The target is prefoldin subunit 2 from Blepharisma stoltei, part of a chaperone that assists protein folding. The site is a largely helical surface where charged side chains flank hydrophobic patches. The binder is an antibody Fv.

Target sequence: MTEQAQQRYYQLRQEYGGVLGKITEFESEKREHLIVLENLRKVEPTRRCWRLVGDALVEKQVSEIIPALEQQCGNMDQVMEALFKKLKETEGELRQLEQLLGVKTDIKQTEPQPTQQKSSGVLVSS

Starting design: VH: EVQLVESGGGLVKPGGSLKLSCAASGFTISGYKMSWVRQTPEKRLELVAHIELVSSKKYYPDTVKGRFTISRDNAKNTLYLQMSSLKSEDTAMYYCTRDYSPIRAMVYWGQGTTLTVSS VL: DIVMTQSHKFMSTSVGDRVSITCKASQDISSWLAWYQQRPGQSPKLLIYSADDRYTGVPDRFTGSGSGTDFTFTISSVQAEDLAVYYCQQNDDSPYTFGGGTKLEIK

In silico complex, binder last:
Amino acid sequence: MTEQAQQRYYQLRQEYGGVLGKITEFESEKREHLIVLENLRKVEPTRRCWRLVGDALVEKQVSEIIPALEQQCGNMDQVMEALFKKLKETEGELRQLEQLLGVKTDIKQTEPQPTQQKSSGVLVSS
Amino acid sequence: EVQLVESGGGLVKPGGSLKLSCAASGFTISGYKMSWVRQTPEKRLELVAHIELVSSKKYYPDTVKGRFTISRDNAKNTLYLQMSSLKSEDTAMYYCTRDYSPIRAMVYWGQGTTLTVSS
Amino acid sequence: DIVMTQSHKFMSTSVGDRVSITCKASQDISSWLAWYQQRPGQSPKLLIYSADDRYTGVPDRFTGSGSGTDFTFTISSVQAEDLAVYYCQQNDDSPYTFGGGTKLEIK
């Protein structure tokens, strides 16, 4: 009983870190897309650009690329919100196991933040 | 530095219309969820409009639905609130806000612009 | 729309005291709850998100707790600068809605 609870506890600790890492990766990717969007809005809308679609290189105008990148950023937001919900569910289960096992740990030191925060070496800004 | 500056508030008669603006700097508005939040003289806060990155996804409470429209102009980096059929209960300080997506919280707020609806 | 209720419009306390402000949701919102502070003459500021997570730069004396429908915001040792109105907000379902606010007065 207690050994199974300890095993589940450490498994969930690993899952928590993994989900947090995925959120951080999506935040970084979105930031890169936003930089591209900022630059593309400075370019003439009819200017030609090349975009890889599957195996084919497709010529598109800047005016066509901007909505696609905006949609991609919106999709990233939806994924990050779902991952954050999973992070909070995992945290809740970890807290229940901590009470059962009499263990106290600070699982929040690695959670994502919109500004700089020193925890586990993860830096977040926006 | 992220900044949000509201403008366009003023005195309007009941039944009138007014358009608020929120000039954004330090970020590109098309990349973020944004909202208008009003604060009544009684200090109650109410989100009156919300827009997602996909601009067709807009949300309004029942108190303003059909009368208020949120929109943005990506070229001017400006968020708008078009208000019509104004009532005395619309009198408030109107704030422009920007969300942080993973947590859905309003991290940045402007200084506000005041709307007064009075005869 | 989800109704958020803060049962106390005013609370009075002294510097150094512990104070707790409650917030109730009309339906289960999981942990999708934020707390905002508004000092006199200022715009609201985010203190707590996801019920119990402190926003960057928020002092340790500010904590949140709860899930589902019942939420609590606690200041462990009140400071003079904590004179403000405190609002809860649900961000589970659109439109996101605020509580009525609780004004903390410092004796």

H: and L: mark the binder's heavy and light chains, and unprefixed residues belong to the target. Numbering is sequential along each chain. All structures and effects on binding described here are computed predictions, not laboratory measurements.

Initially, the heavy chain meets E27, K30, L34, R41 and the stretch from Q71 to F84, while the light chain lies over F84, K88 and K108. Each design is built on and compared with the template, the best design so far.

## Design 1: Light-chain loops

The replacements are I to V at position L:29, N to I at L:91 and Y to P at L:96. The design is expected to be a much weaker binder. None of the original residues steadily touches the target, and the new complex cannot be modelled reliably. Contacts offer no explanation, though proline or the loss of a polar side chain could disturb the loops themselves.

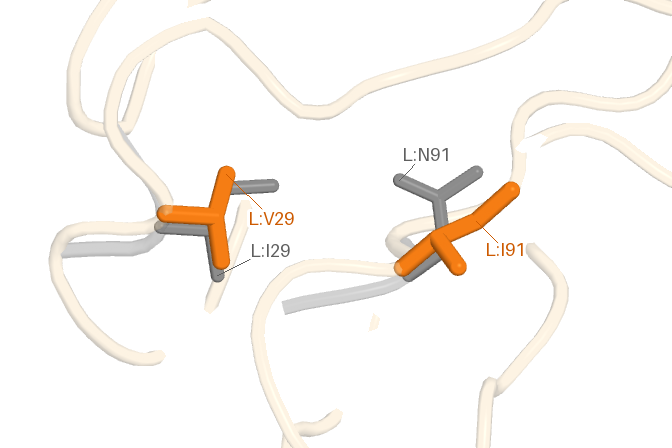
I to V at L:29 and N to I at L:91 are overlaid on the template's pose, with old side chains gray, new ones orange and no target residue (blue elsewhere) near enough to draw. Only one of the repeated predictions is pictured each time, with dashes for its possible hydrogen bonds; some don't hold up in repeat predictions, and the text doesn't count them.

## Design 2: Two packing residues

Changing L to F at position H:53 and Y to S at L:49 is expected to hurt greatly. In the template, H:L53 rests against C73, G74 and D77, and L:Y49 against F84. The variant has no dependable placement. A rigid ring may fit poorly where leucine lies close to the helix, but serine also gives up aromatic packing.

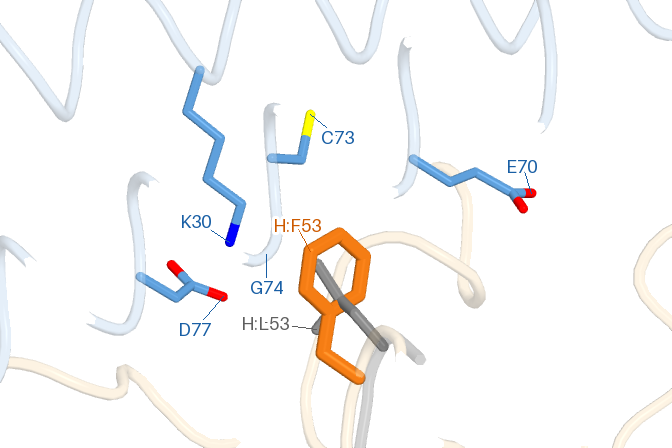
L to F at H:53 is shown with K30, E70, C73, G74 and D77.

## Design 3: Hydroxyl-bearing side chains

This design has S to G at position H:30, Y to F at H:108 and Y to R at L:49, and is expected to be a weaker binder. Glycine cannot keep the serine's hydrogen bond to R41, and L:R49 finds no lasting partner where tyrosine met F84. H:F108 loses only a marginal contact with T115. Elsewhere, H:Y100 and L:Y55 leave P114.

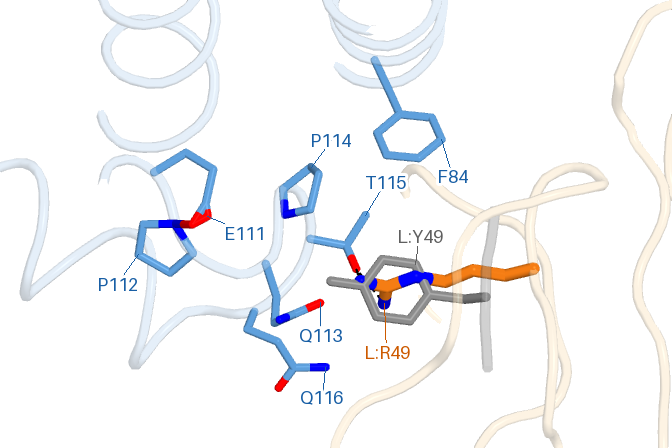
Y to R at L:49 is shown with F84 and the segment from E111 to Q116.

## Design 4: Two serines

Together, S to E at position H:55 and S to F at L:31 are expected to help. L:S31 only grazes K88, whereas phenylalanine lies against F84, K85 and K88. Lysines have long hydrocarbon stems, so this patch can accommodate a nonpolar ring despite its charge. Neither residue at H:55 makes steady contact. The added packing is a plausible cause, though the binder also shifts and loses its P114 contacts. This design becomes the template.

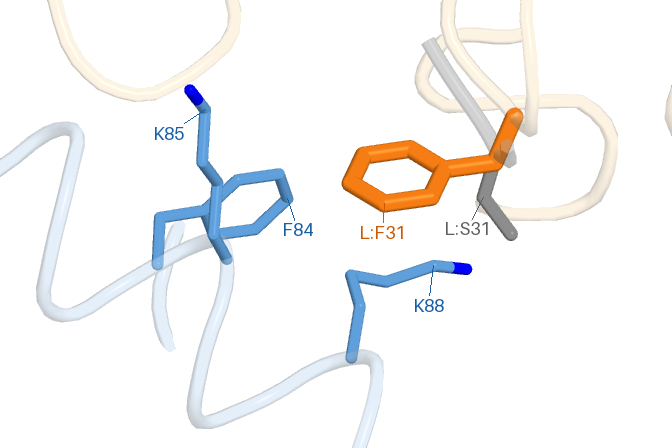
S to F at L:31 is shown with F84, K85 and K88.

## Design 5: Beside K88

With F to T at position L:31 and S to R at L:50, a much weaker binder is expected. The template's L:F31 covers the lysine patch, while L:S50 touches F84 and K88 and shares a backbone hydrogen bond with the latter. No reliable complex emerges. Arginine may crowd and repel K88, and threonine offers less nonpolar surface than phenylalanine.

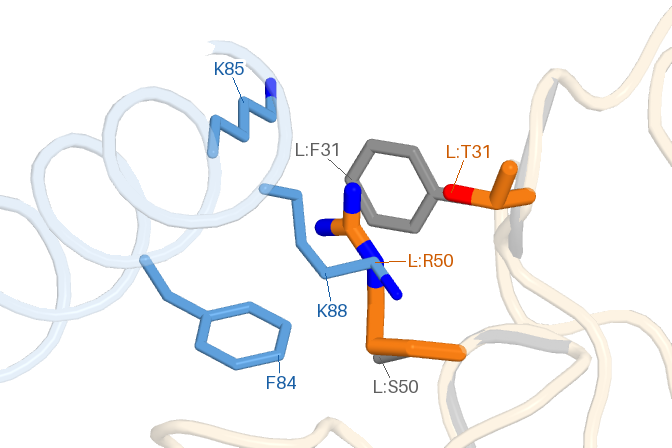
S to R at L:50 and F to T at L:31 are overlaid on the template's pose near F84, K85 and K88.

## Design 6: The second light-chain loop

Replacing D with S at position L:53 and T with N at L:56 is expected to hurt. The aspartate forms salt bridges with K88 and K108, while serine merely brushes K88. Position L:56 trades a faint contact with S120 for one with Q113. The lost bridges apparently outweigh both relief from the nearby negative charge of E91 and a new hydrogen bond from L:Y49 to E111.

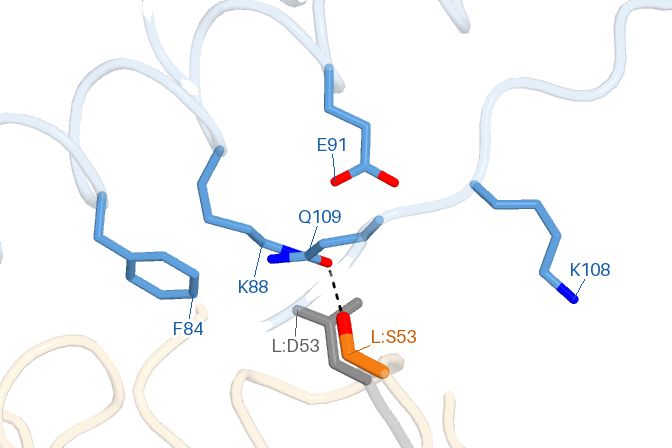
D to S at L:53 is shown with F84, K88, E91, K108 and Q109.

## Design 7: Across the heavy-chain loops

Here the replacements are T to I at position H:28, E to N at H:52 and Y to K at H:100. They are expected to hurt severely. H:Y100 hydrogen-bonds to E27, but lysine holds no steady contact despite its complementary charge. H:I28 settles against E38, and H:N52 comes just within reach of D77 and E81. The binder sits in a different orientation, which makes individual effects hard to separate.

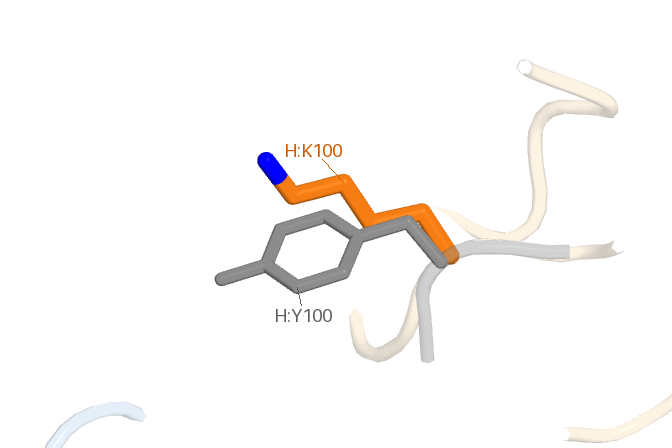
Y to K at H:100 is shown with the template overlaid on the new pose and no target residue near enough to draw.

## Design 8: Positions H:28, H:101 and H:102

A design with T to M at position H:28, S to N at H:101 and P to R at H:102 is expected to be a weaker binder. H:M28 meets E38, and H:R102 keeps the contact with M80 while adding I23 and a salt bridge to E27. However, H:N101 lacks the serine's hydrogen bond to E81, and the shifted binder loses the bridge from L:D52 to R95. Removing proline may also loosen the loop.

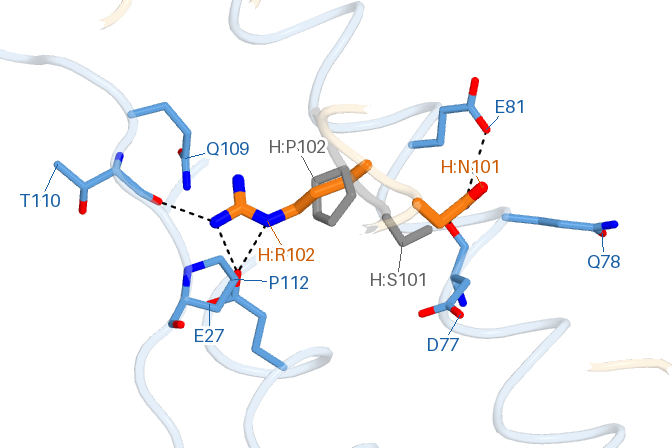
P to R at H:102 and S to N at H:101 are shown with target residues including E27, D77 and E81.

## Design 9: Positive charge in the first heavy-chain loop

Introducing T to R at position H:28 and G to K at H:31 is expected to give a far weaker binder. H:R28 hardly reaches E38. H:K31 contacts L34 and forms a salt bridge with E38, but the glycine's backbone hydrogen bond to K30 is gone. As the binder moves, H:K33 gains a bridge to D77, while H:P102 leaves M80 and H:N74 leaves R41. The new charge pairs seem not to repay the disturbed fit.

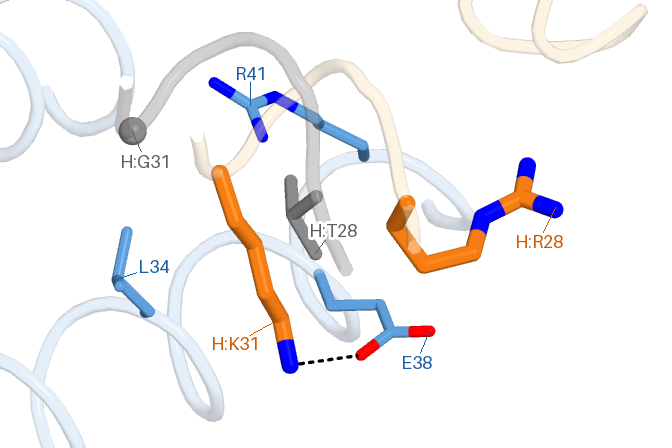
G to K at H:31 and T to R at H:28 are shown with L34, E38 and R41.

## Design 10: Glycine, proline and glutamate

The replacements S to G at position H:56, F to P at L:31 and D to E at L:92 are expected to yield a stronger binder. Proline keeps the contacts with K85 and K88 but gives up F84. The other replaced positions make no steady contact before or after. The binder shifts, losing the H:N74 packing on R41 and the L:S50 backbone bond to K88. Contacts do not explain the gain, which may come from loop shape. All three replacements enter the template.

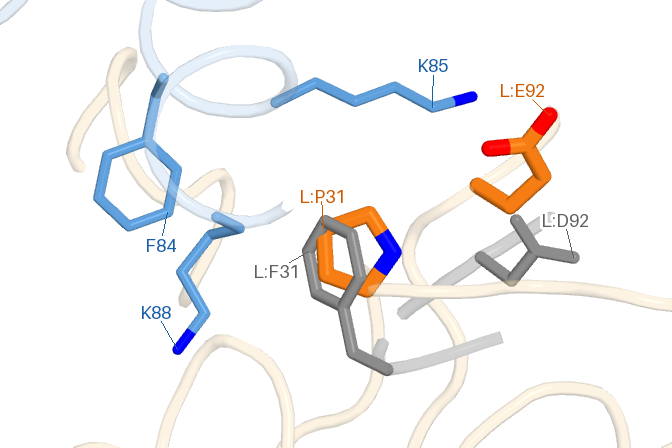
F to P at L:31 and D to E at L:92 are shown with F84, K85 and K88.

## Design 11: More hydrophobic side chains

Combining V to I at position H:54, Y to F at L:55 and T to I at L:56 is expected to hurt badly. In the template, H:V54 rests on G74, L:Y55 has no regular partner, and L:T56 hydrogen-bonds to the backbone of Q116. Isoleucine has no hydroxyl for that bond, but the variant's placement is too uncertain to identify a cause.

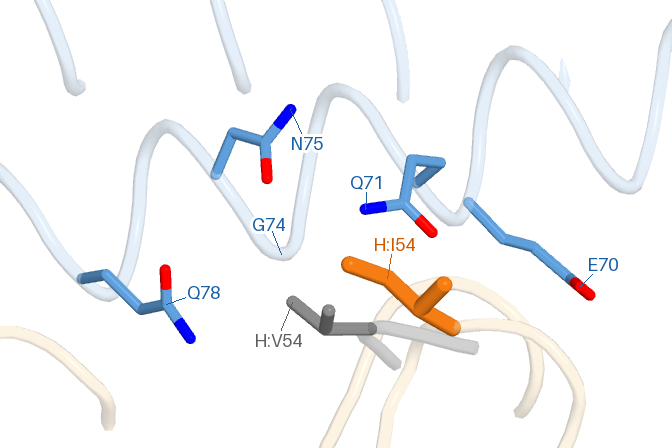
V to I at H:54 is overlaid on the template's pose near E70, Q71, G74, N75 and Q78.

## Design 12: Polar exchanges

This design carries Y to H at position H:100, D to N at L:53 and T to S at L:56. It is expected to be a much weaker binder. Histidine loses the bond to E27, and serine loses the bond to Q116. L:N53 hydrogen-bonds to K88 but, being neutral, cannot keep the salt bridges to K88 and K108. The binder shifts. Chemically similar residues seem to be poor substitutes when reach or charge matters.

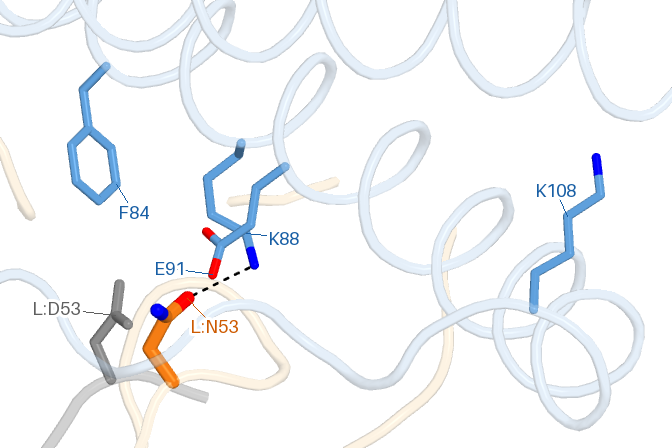
D to N at L:53 is shown with F84, K88, E91 and K108.

## Design 13: Positions H:28 and H:30

T to L at position H:28, paired with S to D at H:30, is expected to hurt. In a shifted complex, leucine extends the threonine's contact with E38 to L37. Aspartate gains a salt bridge to R41 but still lies against E70, as serine did. Repulsion between these acids may outweigh the gains.

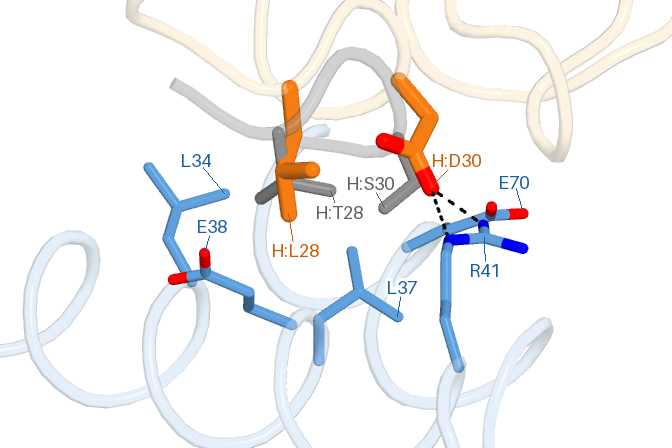
T to L at H:28 and S to D at H:30 are shown with L34, L37, E38, R41 and E70.

## Design 14: Positions H:54, H:104 and L:31

With V to I at position H:54, R to L at H:104 and P to F at L:31, the design is expected to be a far weaker binder. The original residues contact G74, E81 and the K85/K88 patch respectively, and the variant cannot be placed reliably. Phenylalanine at L:31 was accommodated earlier, so suspicion falls more on H:L104, which cannot form arginine's salt bridge with E81.

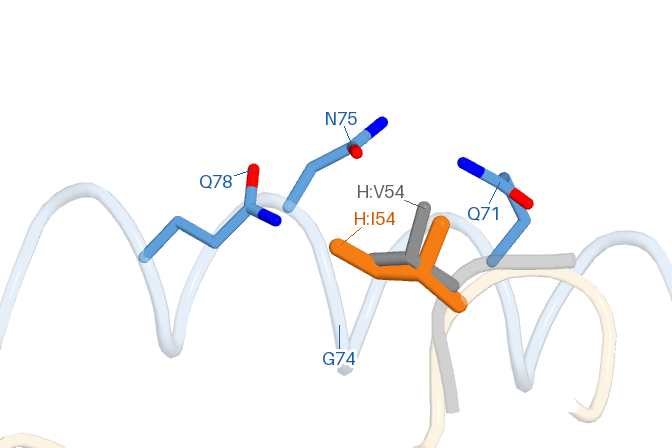
V to I at H:54 is overlaid on the template's pose near Q71, G74, N75 and Q78.

## Design 15: Isoleucine and methionine

Making V to I at position H:54 and Y to M at L:55 is expected to leave binding about the same. Isoleucine reaches beyond G74 to Q71 and Q78, and methionine meets P114 where tyrosine had no steady contact. The extra packing brings no evident benefit, so the template stays. H:I54 can thus be tolerated, suggesting that its companion replacements contributed to the losses in designs 11 and 14.

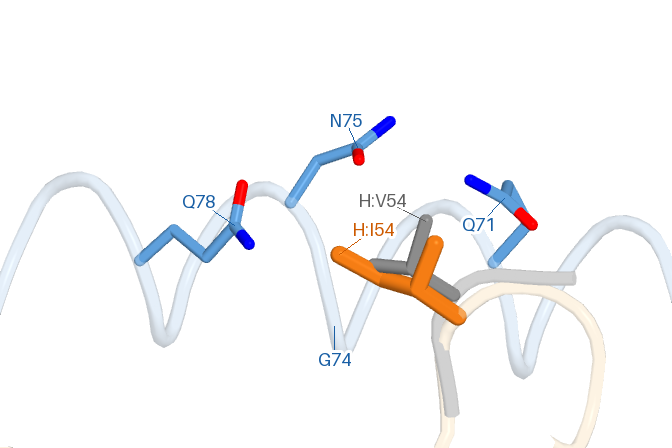
V to I at H:54 is shown with Q71, G74, N75 and Q78.

## Design 16: Two tyrosines and an arginine

The replacements Y to F at position H:32, R to E at H:98 and Y to L at H:100 are expected to hurt greatly. In the template, H:Y32 lies against L34 and H:Y100 bonds to E27. No trustworthy arrangement emerges for the variant. Leucine cannot supply that hydrogen bond, and although H:R98 has no steady target contact, reversing its charge could unsettle the loop's base.

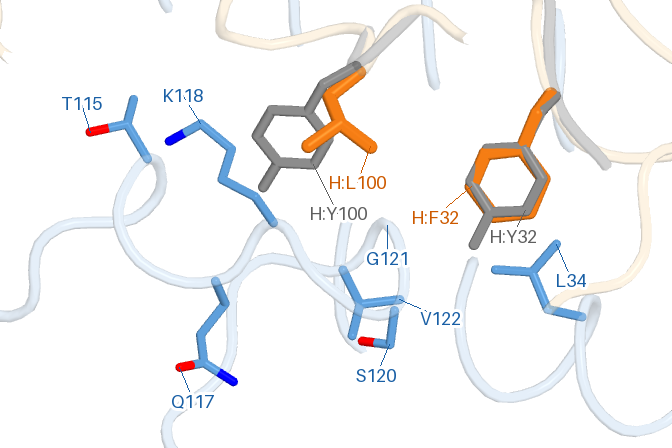
Y to L at H:100 and Y to F at H:32 are overlaid on the template's pose near target residues including L34, T115 and V122.

## Design 17: Lysine and serine

Little change in binding is expected from S to K at position H:101 with Y to S at L:49. Lysine keeps the D77 contact and exchanges the hydrogen bond to E81 for a salt bridge, but H:K33 loses its own bridge to E81. The binder shifts, H:S30 gains a bond to E70, and both L:49 and L:W32 lose contact with F84. Gains and losses appear to cancel, and the template stays. Since L:S49 is tolerated here, H:F53 becomes the likelier problem in design 2.

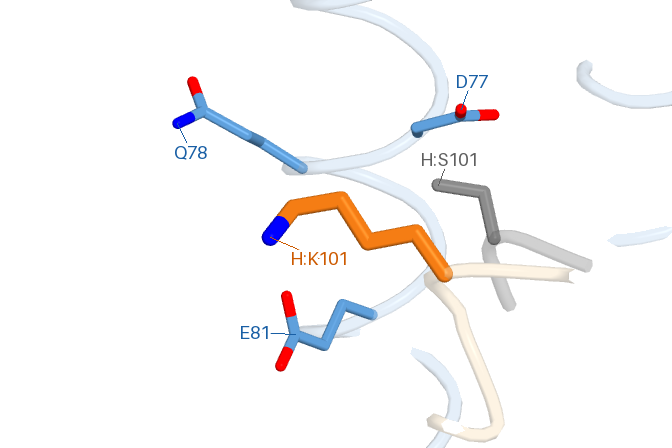
S to K at H:101 is shown with D77, Q78 and E81.

## What the target asks of a binder

The best design is design 10: VH: EVQLVESGGGLVKPGGSLKLSCAASGFTISGYKMSWVRQTPEKRLELVAHIELVEGKKYYPDTVKGRFTISRDNAKNTLYLQMSSLKSEDTAMYYCTRDYSPIRAMVYWGQGTTLTVSS VL: DIVMTQSHKFMSTSVGDRVSITCKASQDISPWLAWYQQRPGQSPKLLIYSADDRYTGVPDRFTGSGSGTDFTFTISSVQAEDLAVYYCQQNEDSPYTFGGGTKLEIK

It differs from the start by S to E at H:55, S to G at H:56, S to P at L:31 and D to E at L:92. It is expected to be a much stronger binder than the starting design, and its modelled interface carries moderate confidence.

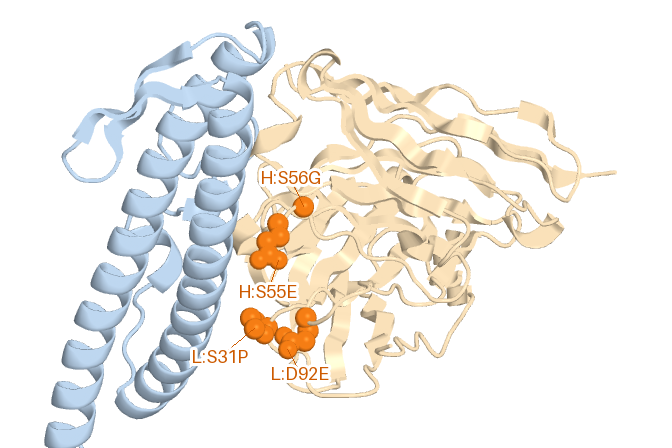
The whole final complex is shown with the target pale blue, the binder pale orange and side chains that differ from the start as orange spheres.

Because replacements always came in groups, the preferences at single positions are inferences. The predictions favor matching charges: H:K33 and H:R104 against E81, supported by a hydrogen bond from H:S101, and L:D52 and L:D53 against K88 and K108. They also favor the hydrogen bonds from H:Y100 to E27, L:T56 to the backbone of Q116, and the H:G31 backbone to K30.

Nonpolar surfaces complete the fit. H:Y32 meets L34, aliphatic residues at H:53 and H:54 cover G74, H:P102 meets M80, and H:I103, L:W32 and L:Y49 gather around F84. A nonpolar ring at L:31, either proline or phenylalanine, suits the stems of K85 and K88.

The predictions advise against neutralizing L:D53 or H:R104, replacing H:Y100, placing an acid at H:30 beside E70, or enlarging H:28, H:31, L:50 or H:53. On this target, an added salt bridge or extra packing is not in itself expected to help, especially when established contacts are lost in exchange.